# Substitutions at a nanobody interface with a halobacterial output domain

An isoleucine beside an aspartate, in a loop leading into a helix, is the most distinctive feature of this target site: a greasy side chain at the edge of an acidic patch. It belongs to a Halobacterial output domain-containing protein from Natrialbaceae, and the binder is a nanobody of 125 residues. Every structure and every ranking below is computed, not measured, and experiments could disagree.

Target sequence: MAQTESVSVQVVRKVADCEGVDPAALQPPLQTVIDTDALDSLFRLGDETTHADGVVEFTYKGYPVTVDSTGRVDVAQPRASNDCTSGETTE

Starting nanobody sequence: QVQLQESGGGLVQAGGSLRLSCAASGGISGINSMGWFRQAPGKEREFVAASPTRYPVTYYADSVRGRFTISRDNAKNTVYLEMNSLKPEDTAVYYCAASSGGLDGVGRIDAYYFWGQGTQVTVSS

In silico complex, binder last:
């Protein structure tokens, strides 16, 4: 069901899930952190891609985000102080 | 009149590591991305990695993902390419490049107007 969902929408959805909030209420909006239209264009689906096969990495609200060359979004846990699961302190 | 100066190339054994640096000077306020391309003998210049200056974003070609790391020091207008697990097919002249284009052109060679002279990286088997 995600095949019609843009990369930028996937990022917002996954970060909102980590925070337990409605994606529409997520602050700051993703578009203030990264050019969301450009991000979606870089991973355009459908016909063959017009970009080199590549991987994008960035951080949004402290969450490391990776978009792989197929347009699949992975959102990792942030630093322990901002963990959306049980906190784990490392030394 | 942006000027790009690469350093750090050389000869290394397969499996080895090198770190490239590229310092930008001149009229740099119009630069939106800095990155690395490479050209092996008889091949076309290809994208390796880039880092937009306005966003904390990195973009890597699939062929170098997990082996190369790009980083930048915005205060020094310098990008670095840390190359690990080098393979003979990584042998090429590596060029630093700068773009005034947006994120959607970050991996496209035609978005890069400013180029360094290149630094040779040779990986022996």
């Amino acid at each position: 069901m995600a095949q019609t969902e843009s990369v930028s929408v996937q990022v917002v959805r996954k970060v909102a899930d980590c925070e337990g909030v409605d994606p529409a209420a997520l602050q700051p909006p993703l578009q203030t952190v990264i050019d969301t239209d450009a991000l979606d264009s870089l991973f355009r689906l459908g016909d063959e891609t017009t970009h080199a096969d590549g991987v994008v990495e960035f951080t949004y609200k402290g969450y490391p985000v990776t978009v792989d060359s197929t347009g699949r979004v992975d959102v990792a846990q942030p630093r322990a102080s901002n963990d959306c699961t049980s906190g784990e302190t490392t030394e | 009149q942006v000027q790009l100066q690469e350093s750090g190339g050389g000869l290394v054994q397969a499996g080895g590591s090198l770190r490239l640096s590229c310092a930008a000077s001149g009229g740099i306020s119009g630069i939106n991305s800095m990155g690395w391309f490479r050209q092996a003998p008889g091949k076309e210049r290809e994208f390796v990695a880039a880092s937009p200056t306005r966003y904390p974003v990195t973009y890597y070609a699939d062929s170098v993902r997990g082996r190369f790391t790009i980083s930048r020091d915005n205060a020094k207008n310098t990008v670095y390419l840390e190359m690990n697990s080098l393979k003979p097919e990584d042998t090429a002249v590596y060029y630093c490049a700068a773009s005034s284009g947006g994120l959607d052109g970050v991996g496209r060679i035609d978005a890069y107007y400013f180029w360094g002279q290149g630094t040779q990286v040779t990986v022996s088997s």

Numbering runs sequentially along each chain, not by an antibody scheme. The isoleucine is target I34. In the starting model, three nanobody residues pack against it: Y55 and V57 from CDR2, and L103 from CDR3. L103 also reaches target A38 and L39 on the neighbouring helix, where D104 touches A38 and V106 touches L42. Y59, in CDR2, lies against target L42, G54, V55 and V56. Alongside, the backbones of T58, Y60 and D62 hydrogen-bond to those of target E57, V55 and D53, so much of the contact runs along a target strand. D62 also hydrogen-bonds to S69, and R65 packs on V55.

The starting design is the first baseline. Each trial is compared with the baseline of its moment, and a design that ranks higher replaces it.

## Trial 1: Y59L and L103Q

Y59L in CDR2 and L103Q in CDR3 together rank far lower than the baseline, which stays. Y59 covers target L42, G54, V55 and V56, while L103 packs on I34, A38 and L39. The new model has no reliable placement, so replacement contacts cannot be read. One likely factor is that glutamine brings a polar group to a greasy part of the target, though the two substitutions are not separated.

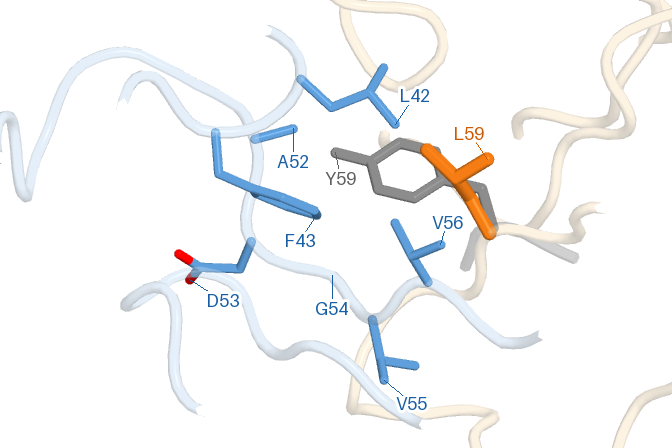
Close-up of Y59L, with the old side chain in gray, the new one in orange and target residues L42, F43, A52, D53, G54, V55 and V56 in blue. Throughout, dashed lines are the polar contacts of just the one model drawn; the text goes by what most predictions agree on, which may be fewer bonds.

## Trial 2: L103N, G107D and R108K

This trial places three substitutions in CDR3: L103N, G107D and R108K. The result ranks far lower, and the baseline is unchanged. Only L103 has steady target contacts beforehand, on I34, A38 and L39; G107 and R108 have none. The pose is again too uncertain to show what the new residues do. Polar asparagine probably suits the hydrophobic surroundings of position 103 poorly, but the other two changes may contribute.

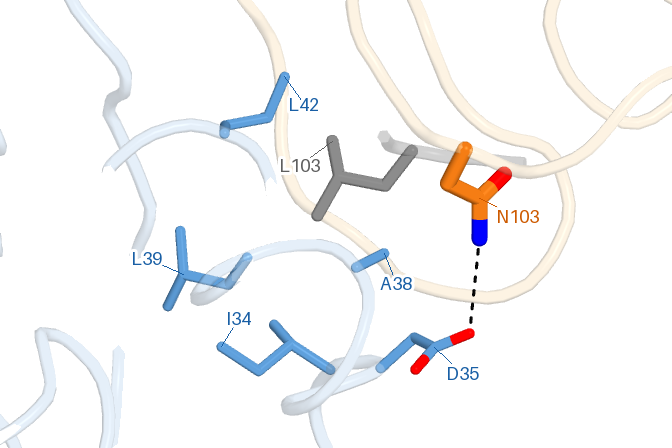
Close-up of L103N near target residues I34, D35, A38, L39 and L42.

## Trial 3: L103V and R108M

Here L103V is paired with R108M, and the design ranks far lower; neither substitution is kept. Valine is as hydrophobic as leucine but smaller, so it may fill the space beside target I34, A38 and L39 less completely. That remains an inference, since no dependable pose emerges. R108 has no steady target contact in the baseline, yet its loss of charge cannot be ruled out as a cause.

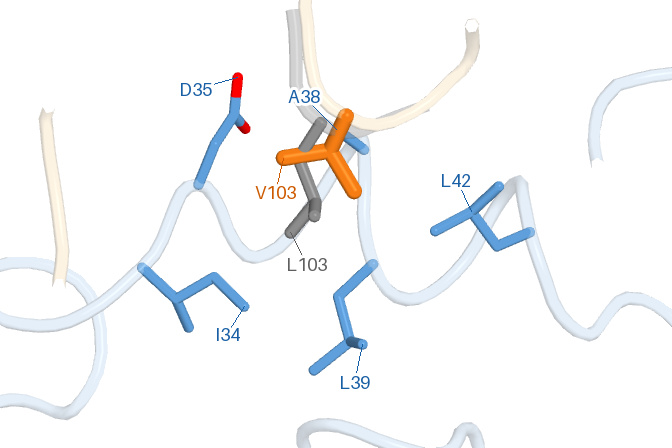
Close-up of L103V near target residues I34, D35, A38, L39 and L42.

## Trial 4: Y59L and D104F

Y59L returns, now beside D104F in CDR3. Far lower is the ranking once more, and the baseline holds. Before the change, Y59 spans target L42, G54, V55 and V56, and D104 packs on A38. Leucine is smaller than tyrosine and lacks its aromatic ring and hydroxyl, which may weaken that cover. The placement is unreliable, and the share owed to D104F is unknown.

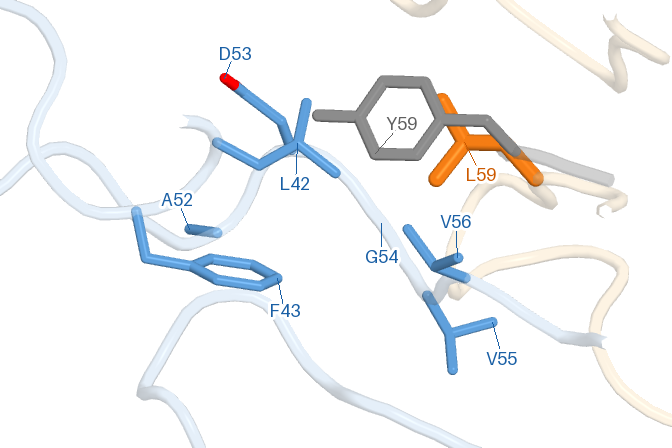
Close-up of Y59L near target residues L42, F43, A52, D53, G54, V55 and V56.

## Trial 5: P56E and T58K

P56E and T58K, both in CDR2, rank higher than the baseline together, and both are carried forward. Position 56 stays at the margin: P56 lies near target E57, F58 and T59, and E56 adds only a slight approach to V33. At position 58 the backbone hydrogen bond with E57 survives the change. Lysine also puts a positive charge near acidic E57, a plausible benefit, although no side-chain bond is seen. V106 loses its packing on L42, evidently a tolerable loss in this model.

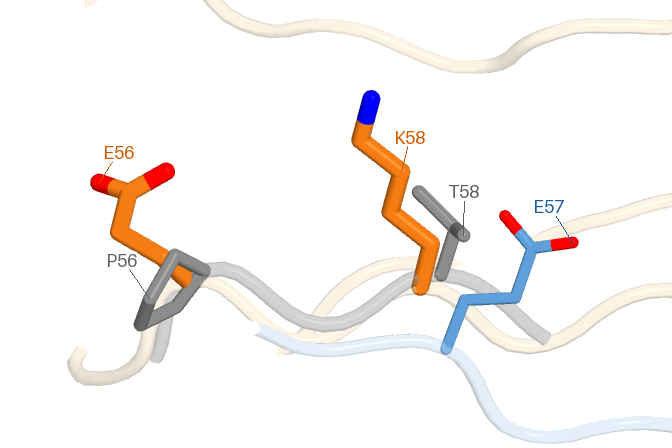
Close-up of T58K and P56E near target residue E57.

## Trial 6: V57T and Y59F

V57T and Y59F are tried on the new baseline, and the pair ranks far lower, so neither is kept. T57 still packs on target I34 and F58. Y59 in the baseline packs on L42, G54, V55 and V56, and its side chain hydrogen-bonds to the backbone of G54. F59 keeps the strand contacts but loses both L42 and that bond, as expected without a hydroxyl. D62 also gives up its backbone bond with D53, while Y60 gains packing on V55 and D62 on G54. The losses probably outweigh the gains.

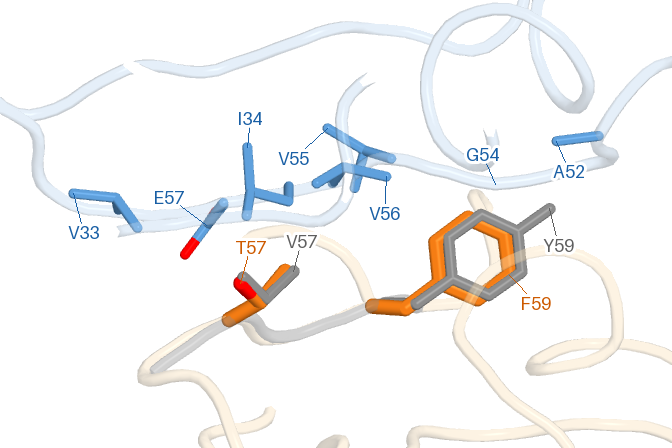
Close-up of Y59F and V57T near target residues V33, I34, A52, G54, V55, V56 and E57.

## Trial 7: Y59L and R108Y

With Y59L and R108Y, the design ranks far lower and the baseline stands. L59 keeps only V56 of the four target residues that Y59 packs on, and the hydrogen bond to G54 goes too. Y108 finds new contacts with target T50 and H51, and Y60 gains V55, but L103 loses L39 and L42. The smaller, nonpolar leucine is a reasonable suspect, with the new CDR3 tyrosine a possible accomplice.

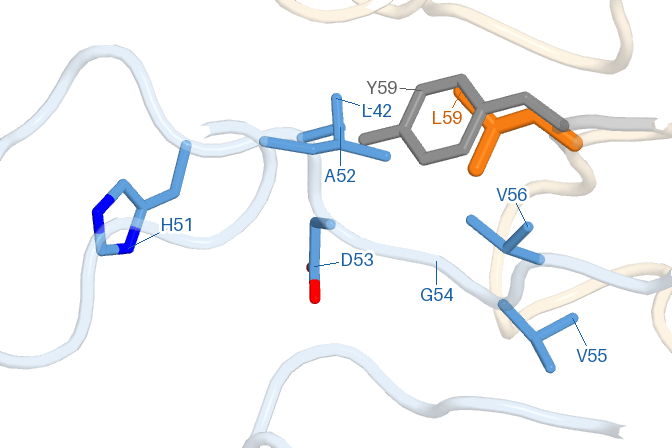
Close-up of Y59L near target residues L42, H51, A52, D53, G54, V55 and V56.

## Trial 8: K58L and R108F

K58L and R108F each remove a positive charge. Together they rank far lower, and the baseline is retained. L58 preserves the backbone bond with target E57, while F108 gains packing on L42 and H51, where R108 has no steady contact. More contact therefore does not bring a better ranking here. Loss of positive charge near an acidic target surface may matter, but the trial cannot say at which position.

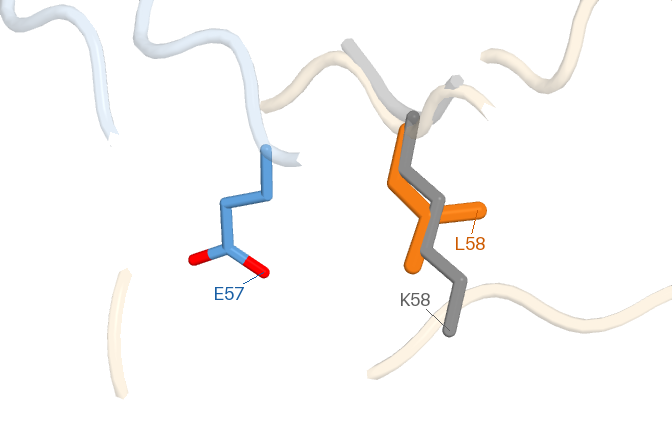
Close-up of K58L near target residue E57.

## Trial 9: Y55K, V57M and D104H

Three substitutions, Y55K, V57M and D104H, rank far lower in combination; none is adopted. K55 gains a side-chain hydrogen bond to the backbone of target Q31 and keeps I34 and D35, but no longer packs on V33. M57 exchanges F58 for L39, and H104 leaves A38 for a marginal approach to S41. Elsewhere, Y60 gains V55, Y59 loses its bond to G54, and L103 moves off I34 and L39 towards D35. The disturbed hydrophobic packing of L103 is one likely contributor.

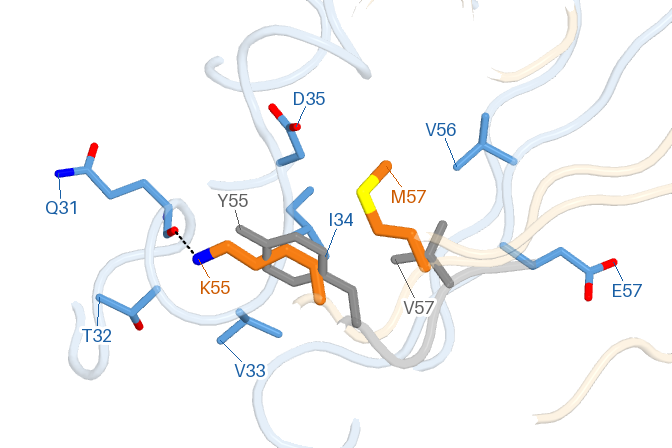
Close-up of Y55K and V57M near target residues Q31, T32, V33, I34, D35, V56 and E57.

## Trial 10: V57Y and Y59L

V57Y and Y59L put a tyrosine at 57 and remove the one at 59. The design ranks far lower, leaving the baseline in place. Y57 holds target I34 and F58 and adds V56. L59 retains G54, V55 and V56 but loses L42 and the hydrogen bond to G54. L103 also drops its contacts with I34, L39 and L42. The larger side chain at 57 might crowd its surroundings, but its effect cannot be told from that of Y59L.

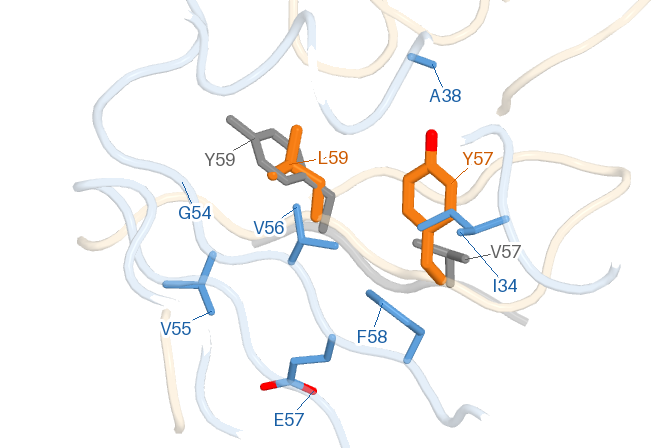
Close-up of Y59L and V57Y near target residues I34, A38, G54, V55, V56, E57 and F58.

## Trial 11: L103F and D104F

Two neighbouring phenylalanines, L103F and D104F, rank lower than the baseline and are not carried forward. L103 packs on target I34, A38, L39 and L42; F103 keeps only A38. F104 sits loosely near A38 and L42, and Y59 loses its hydrogen bond to G54. Greasiness alone does not preserve this contact, perhaps because phenylalanine is bulkier than leucine.

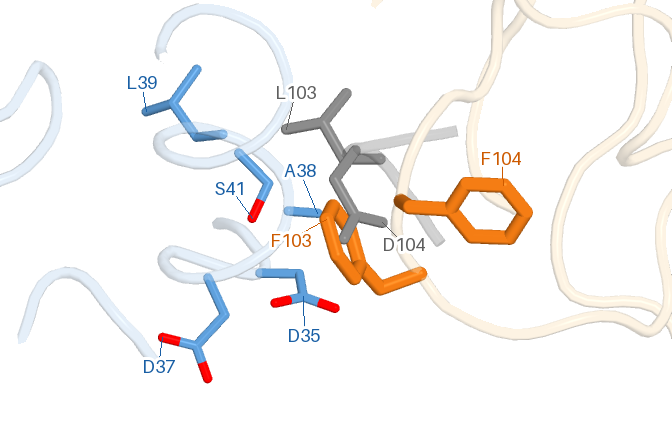
Close-up of L103F and D104F, with the old binder laid onto the new pose, near target residues D35, D37, A38, L39 and S41.

## Trial 12: Y55I, L103V and G105H

Y55I, L103V and G105H rank far lower as a set, and the baseline persists. Y55 packs on target V33, I34 and D35, L103 on I34, A38, L39 and L42, while G105 has no steady contact. The new pose cannot be trusted in detail. Both contacting residues become smaller, which may cost packing around I34, but G105H is a further unknown.

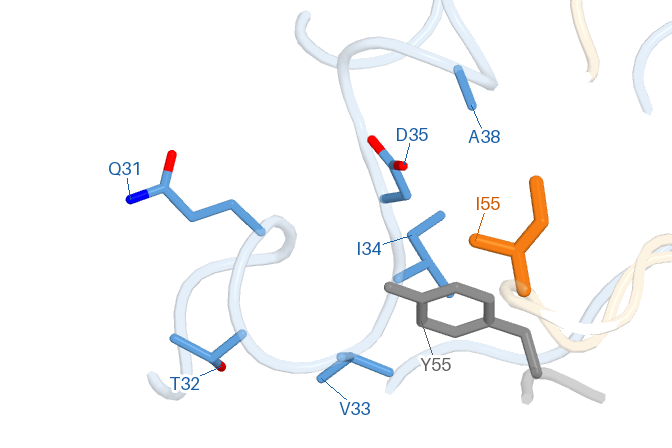
Close-up of Y55I near target residues Q31, T32, V33, I34, D35 and A38.

## Trial 13: E56S, Y59F and D104L

E56S, Y59F and D104L together rank lower, and the baseline does not change. S56 remains marginal, near target E57 and F58. F59 packs on G54, V55 and V56 and gains A52, but it loses L42 and the side-chain bond to G54. L104 shifts from A38 to S41. The missing tyrosine hydroxyl offers a partial explanation, with the other two substitutions still entangled.

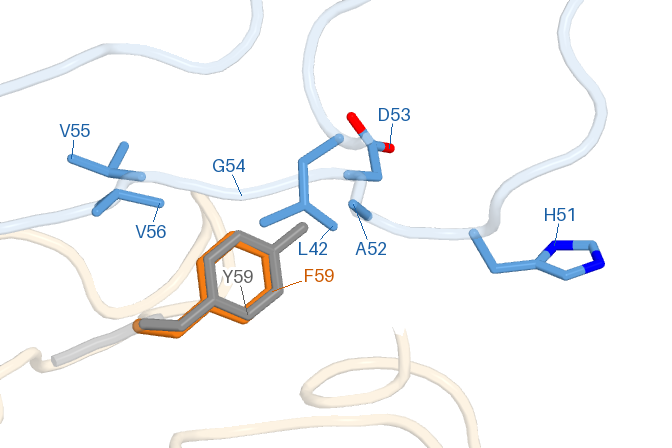
Close-up of Y59F near target residues L42, H51, A52, D53, G54, V55 and V56.

## Trial 14: Y55D and D104Y

Y55D and D104Y give a design that ranks lower, so the baseline remains. Y55 packs firmly on target V33, I34 and D35, whereas D55 only grazes them. Y104 keeps A38 and adds S41, but Y59 loses L42. An aspartate facing D35 brings like charges together and offers little hydrophobic surface, a probable drawback that the new tyrosine does not offset.

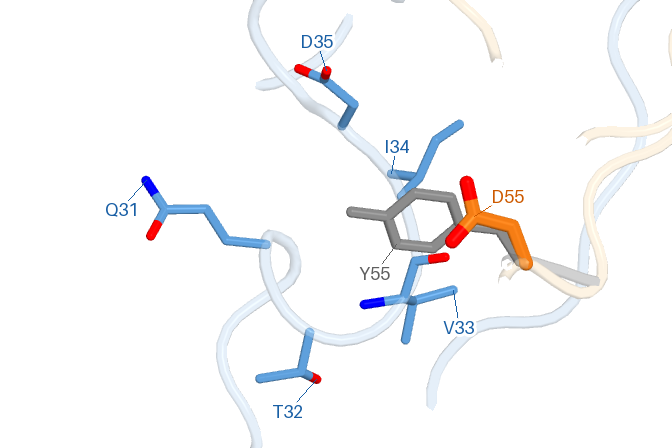
Close-up of Y55D near target residues Q31, T32, V33, I34 and D35.

## Trial 15: Y59E and D104P

For Y59E with D104P, the ranking is far lower, and both are set aside. In the baseline, Y59 packs on target L42, G54, V55 and V56 and bonds to the backbone of G54, while D104 touches A38. No reliable new pose is available. Glutamate would place a negative charge among mostly hydrophobic residues, a likely penalty, though D104P may add its own.

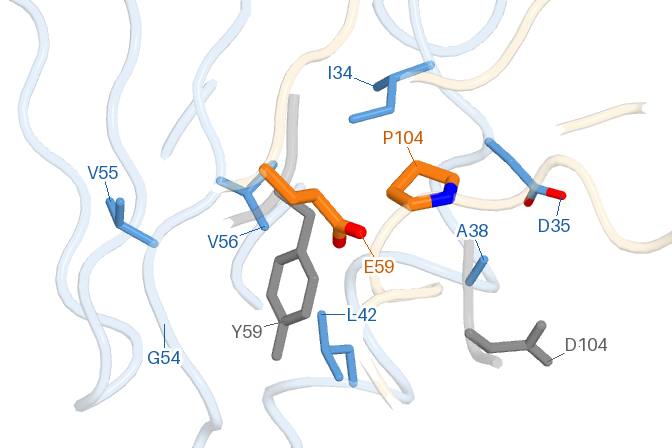
Close-up of Y59E and D104P near target residues I34, D35, A38, L42, G54, V55 and V56.

## Trial 16: Y55L and K58F

Y55L and K58F rank lower than the baseline, which is kept. L55 holds target V33 but loses I34 and D35, as might follow from a smaller side chain. F58 retains the backbone bond with E57, so that bond cannot account for the drop. Loss of lysine's positive charge near E57 may contribute.

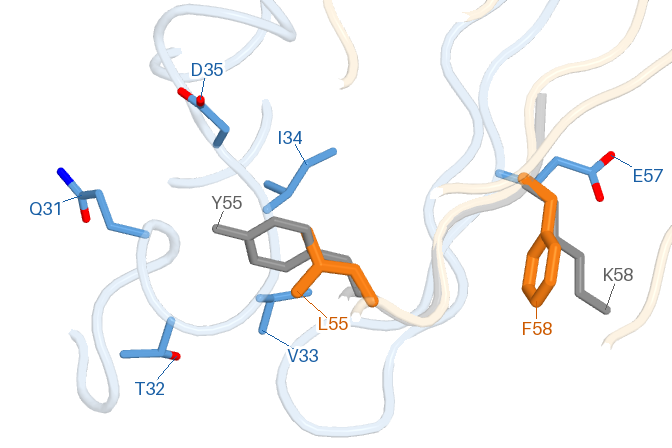
Close-up of Y55L and K58F near target residues Q31, T32, V33, I34, D35 and E57.

## Trial 17: I31L and Y55R

I31L in CDR1 and Y55R in CDR2 leave the ranking essentially level, and the baseline is not replaced. Position 31 has no steady target contact before or after. R55 gives up I34 and D35, keeps V33, and gains a side-chain hydrogen bond to the backbone of target T32. D104 loses A38. The polar gain may roughly balance the lost packing.

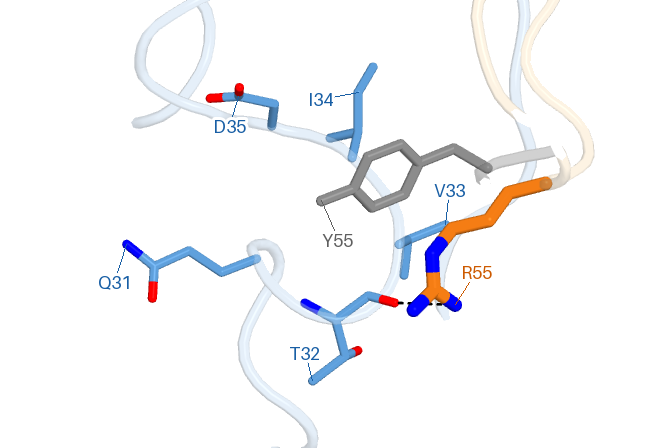
Close-up of Y55R near target residues Q31, T32, V33, I34 and D35.

## Trial 18: S29F and G105R

S29F in CDR1 and G105R in CDR3 rank higher together, and both join the baseline. Neither position has a steady target contact before or after the change. The contacts therefore do not explain the gain, nor do they show which substitution matters.

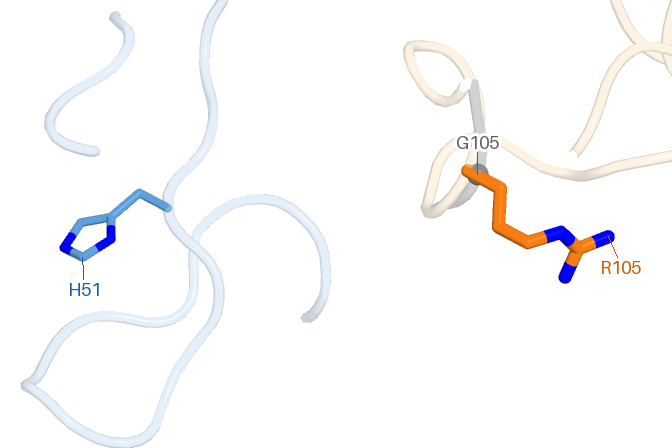
Close-up of G105R near target residue H51.

## Trial 19: P52M, Y55R and Y113A

P52M, Y55R and Y113A rank higher as a group and become part of the baseline. Positions 52 and 113 make no steady target contact in either model. R55 keeps V33 but loses I34 and D35, and V57 loses F58. Fewer listed contacts accompany a better ranking, so the contacts leave the improvement unexplained.

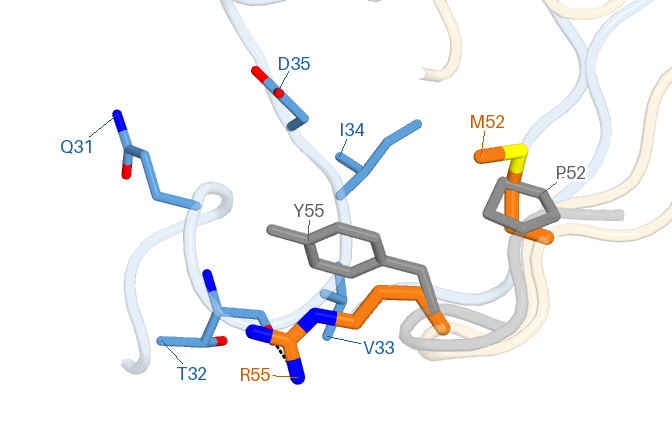
Close-up of Y55R and P52M near target residues Q31, T32, V33, I34 and D35.

## Final design and what this target wants

The design from trial 19 is the overall best and ranks far higher than the start, with a confident predicted interface. It carries S29F, P52M, Y55R, P56E, T58K, G105R and Y113A.

Final nanobody sequence: QVQLQESGGGLVQAGGSLRLSCAASGGIFGINSMGWFRQAPGKEREFVAASMTRREVKYYADSVRGRFTISRDNAKNTVYLEMNSLKPEDTAVYYCAASSGGLDRVGRIDAYAFWGQGTQVTVSS

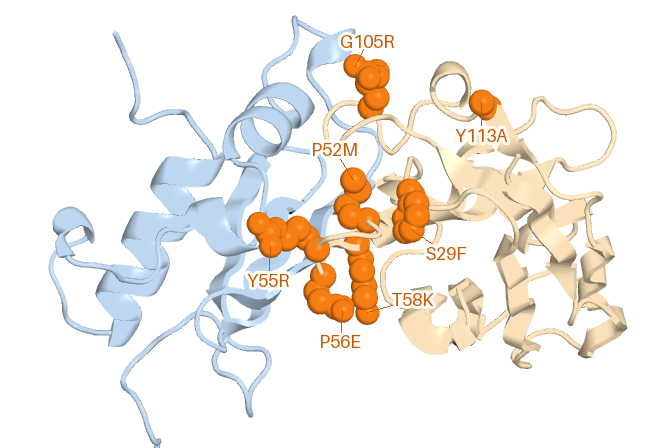
The whole final complex, with the target in pale blue, the binder in pale orange and the side chains that differ from the start as orange spheres.

The predictions favor a hydrophobic anchor at binder position 103, facing target I34, A38, L39 and L42. Leucine is the residue to keep: glutamine, asparagine, valine and phenylalanine all appear in designs that rank lower, though always with other substitutions. Position 59 favors tyrosine, which combines aromatic packing on L42, G54, V55 and V56 with a hydrogen bond to the backbone of G54. Leucine, phenylalanine and glutamate there all accompany lower rankings, again never alone.

Position 58 pairs with E57 through its backbone, whatever the side chain. Lysine is favored over the leucine and phenylalanine tried, and its charge is a plausible reason. Position 55 is more adaptable: arginine is tolerated in one combination and present in a better one, while lysine, isoleucine, aspartate and leucine occur only in lower-ranking sets. Positive charge alone is thus no guarantee.

Valine at 57 and aspartate at 104 are the safer choices, since every design that changes either ranks lower, but their individual effects remain unresolved. The backbone bonds of Y60 and D62, and the packing of R65 on V55, persist in the final model; these residues are never substituted, so their side-chain preferences are untested.

What the predictions advise against is polar or undersized replacements at 103, loss of the tyrosine at 59, and adding contacts for their own sake. New aromatic contacts from position 108 come with far lower rankings, while changes away from the interface accompany some of the gains.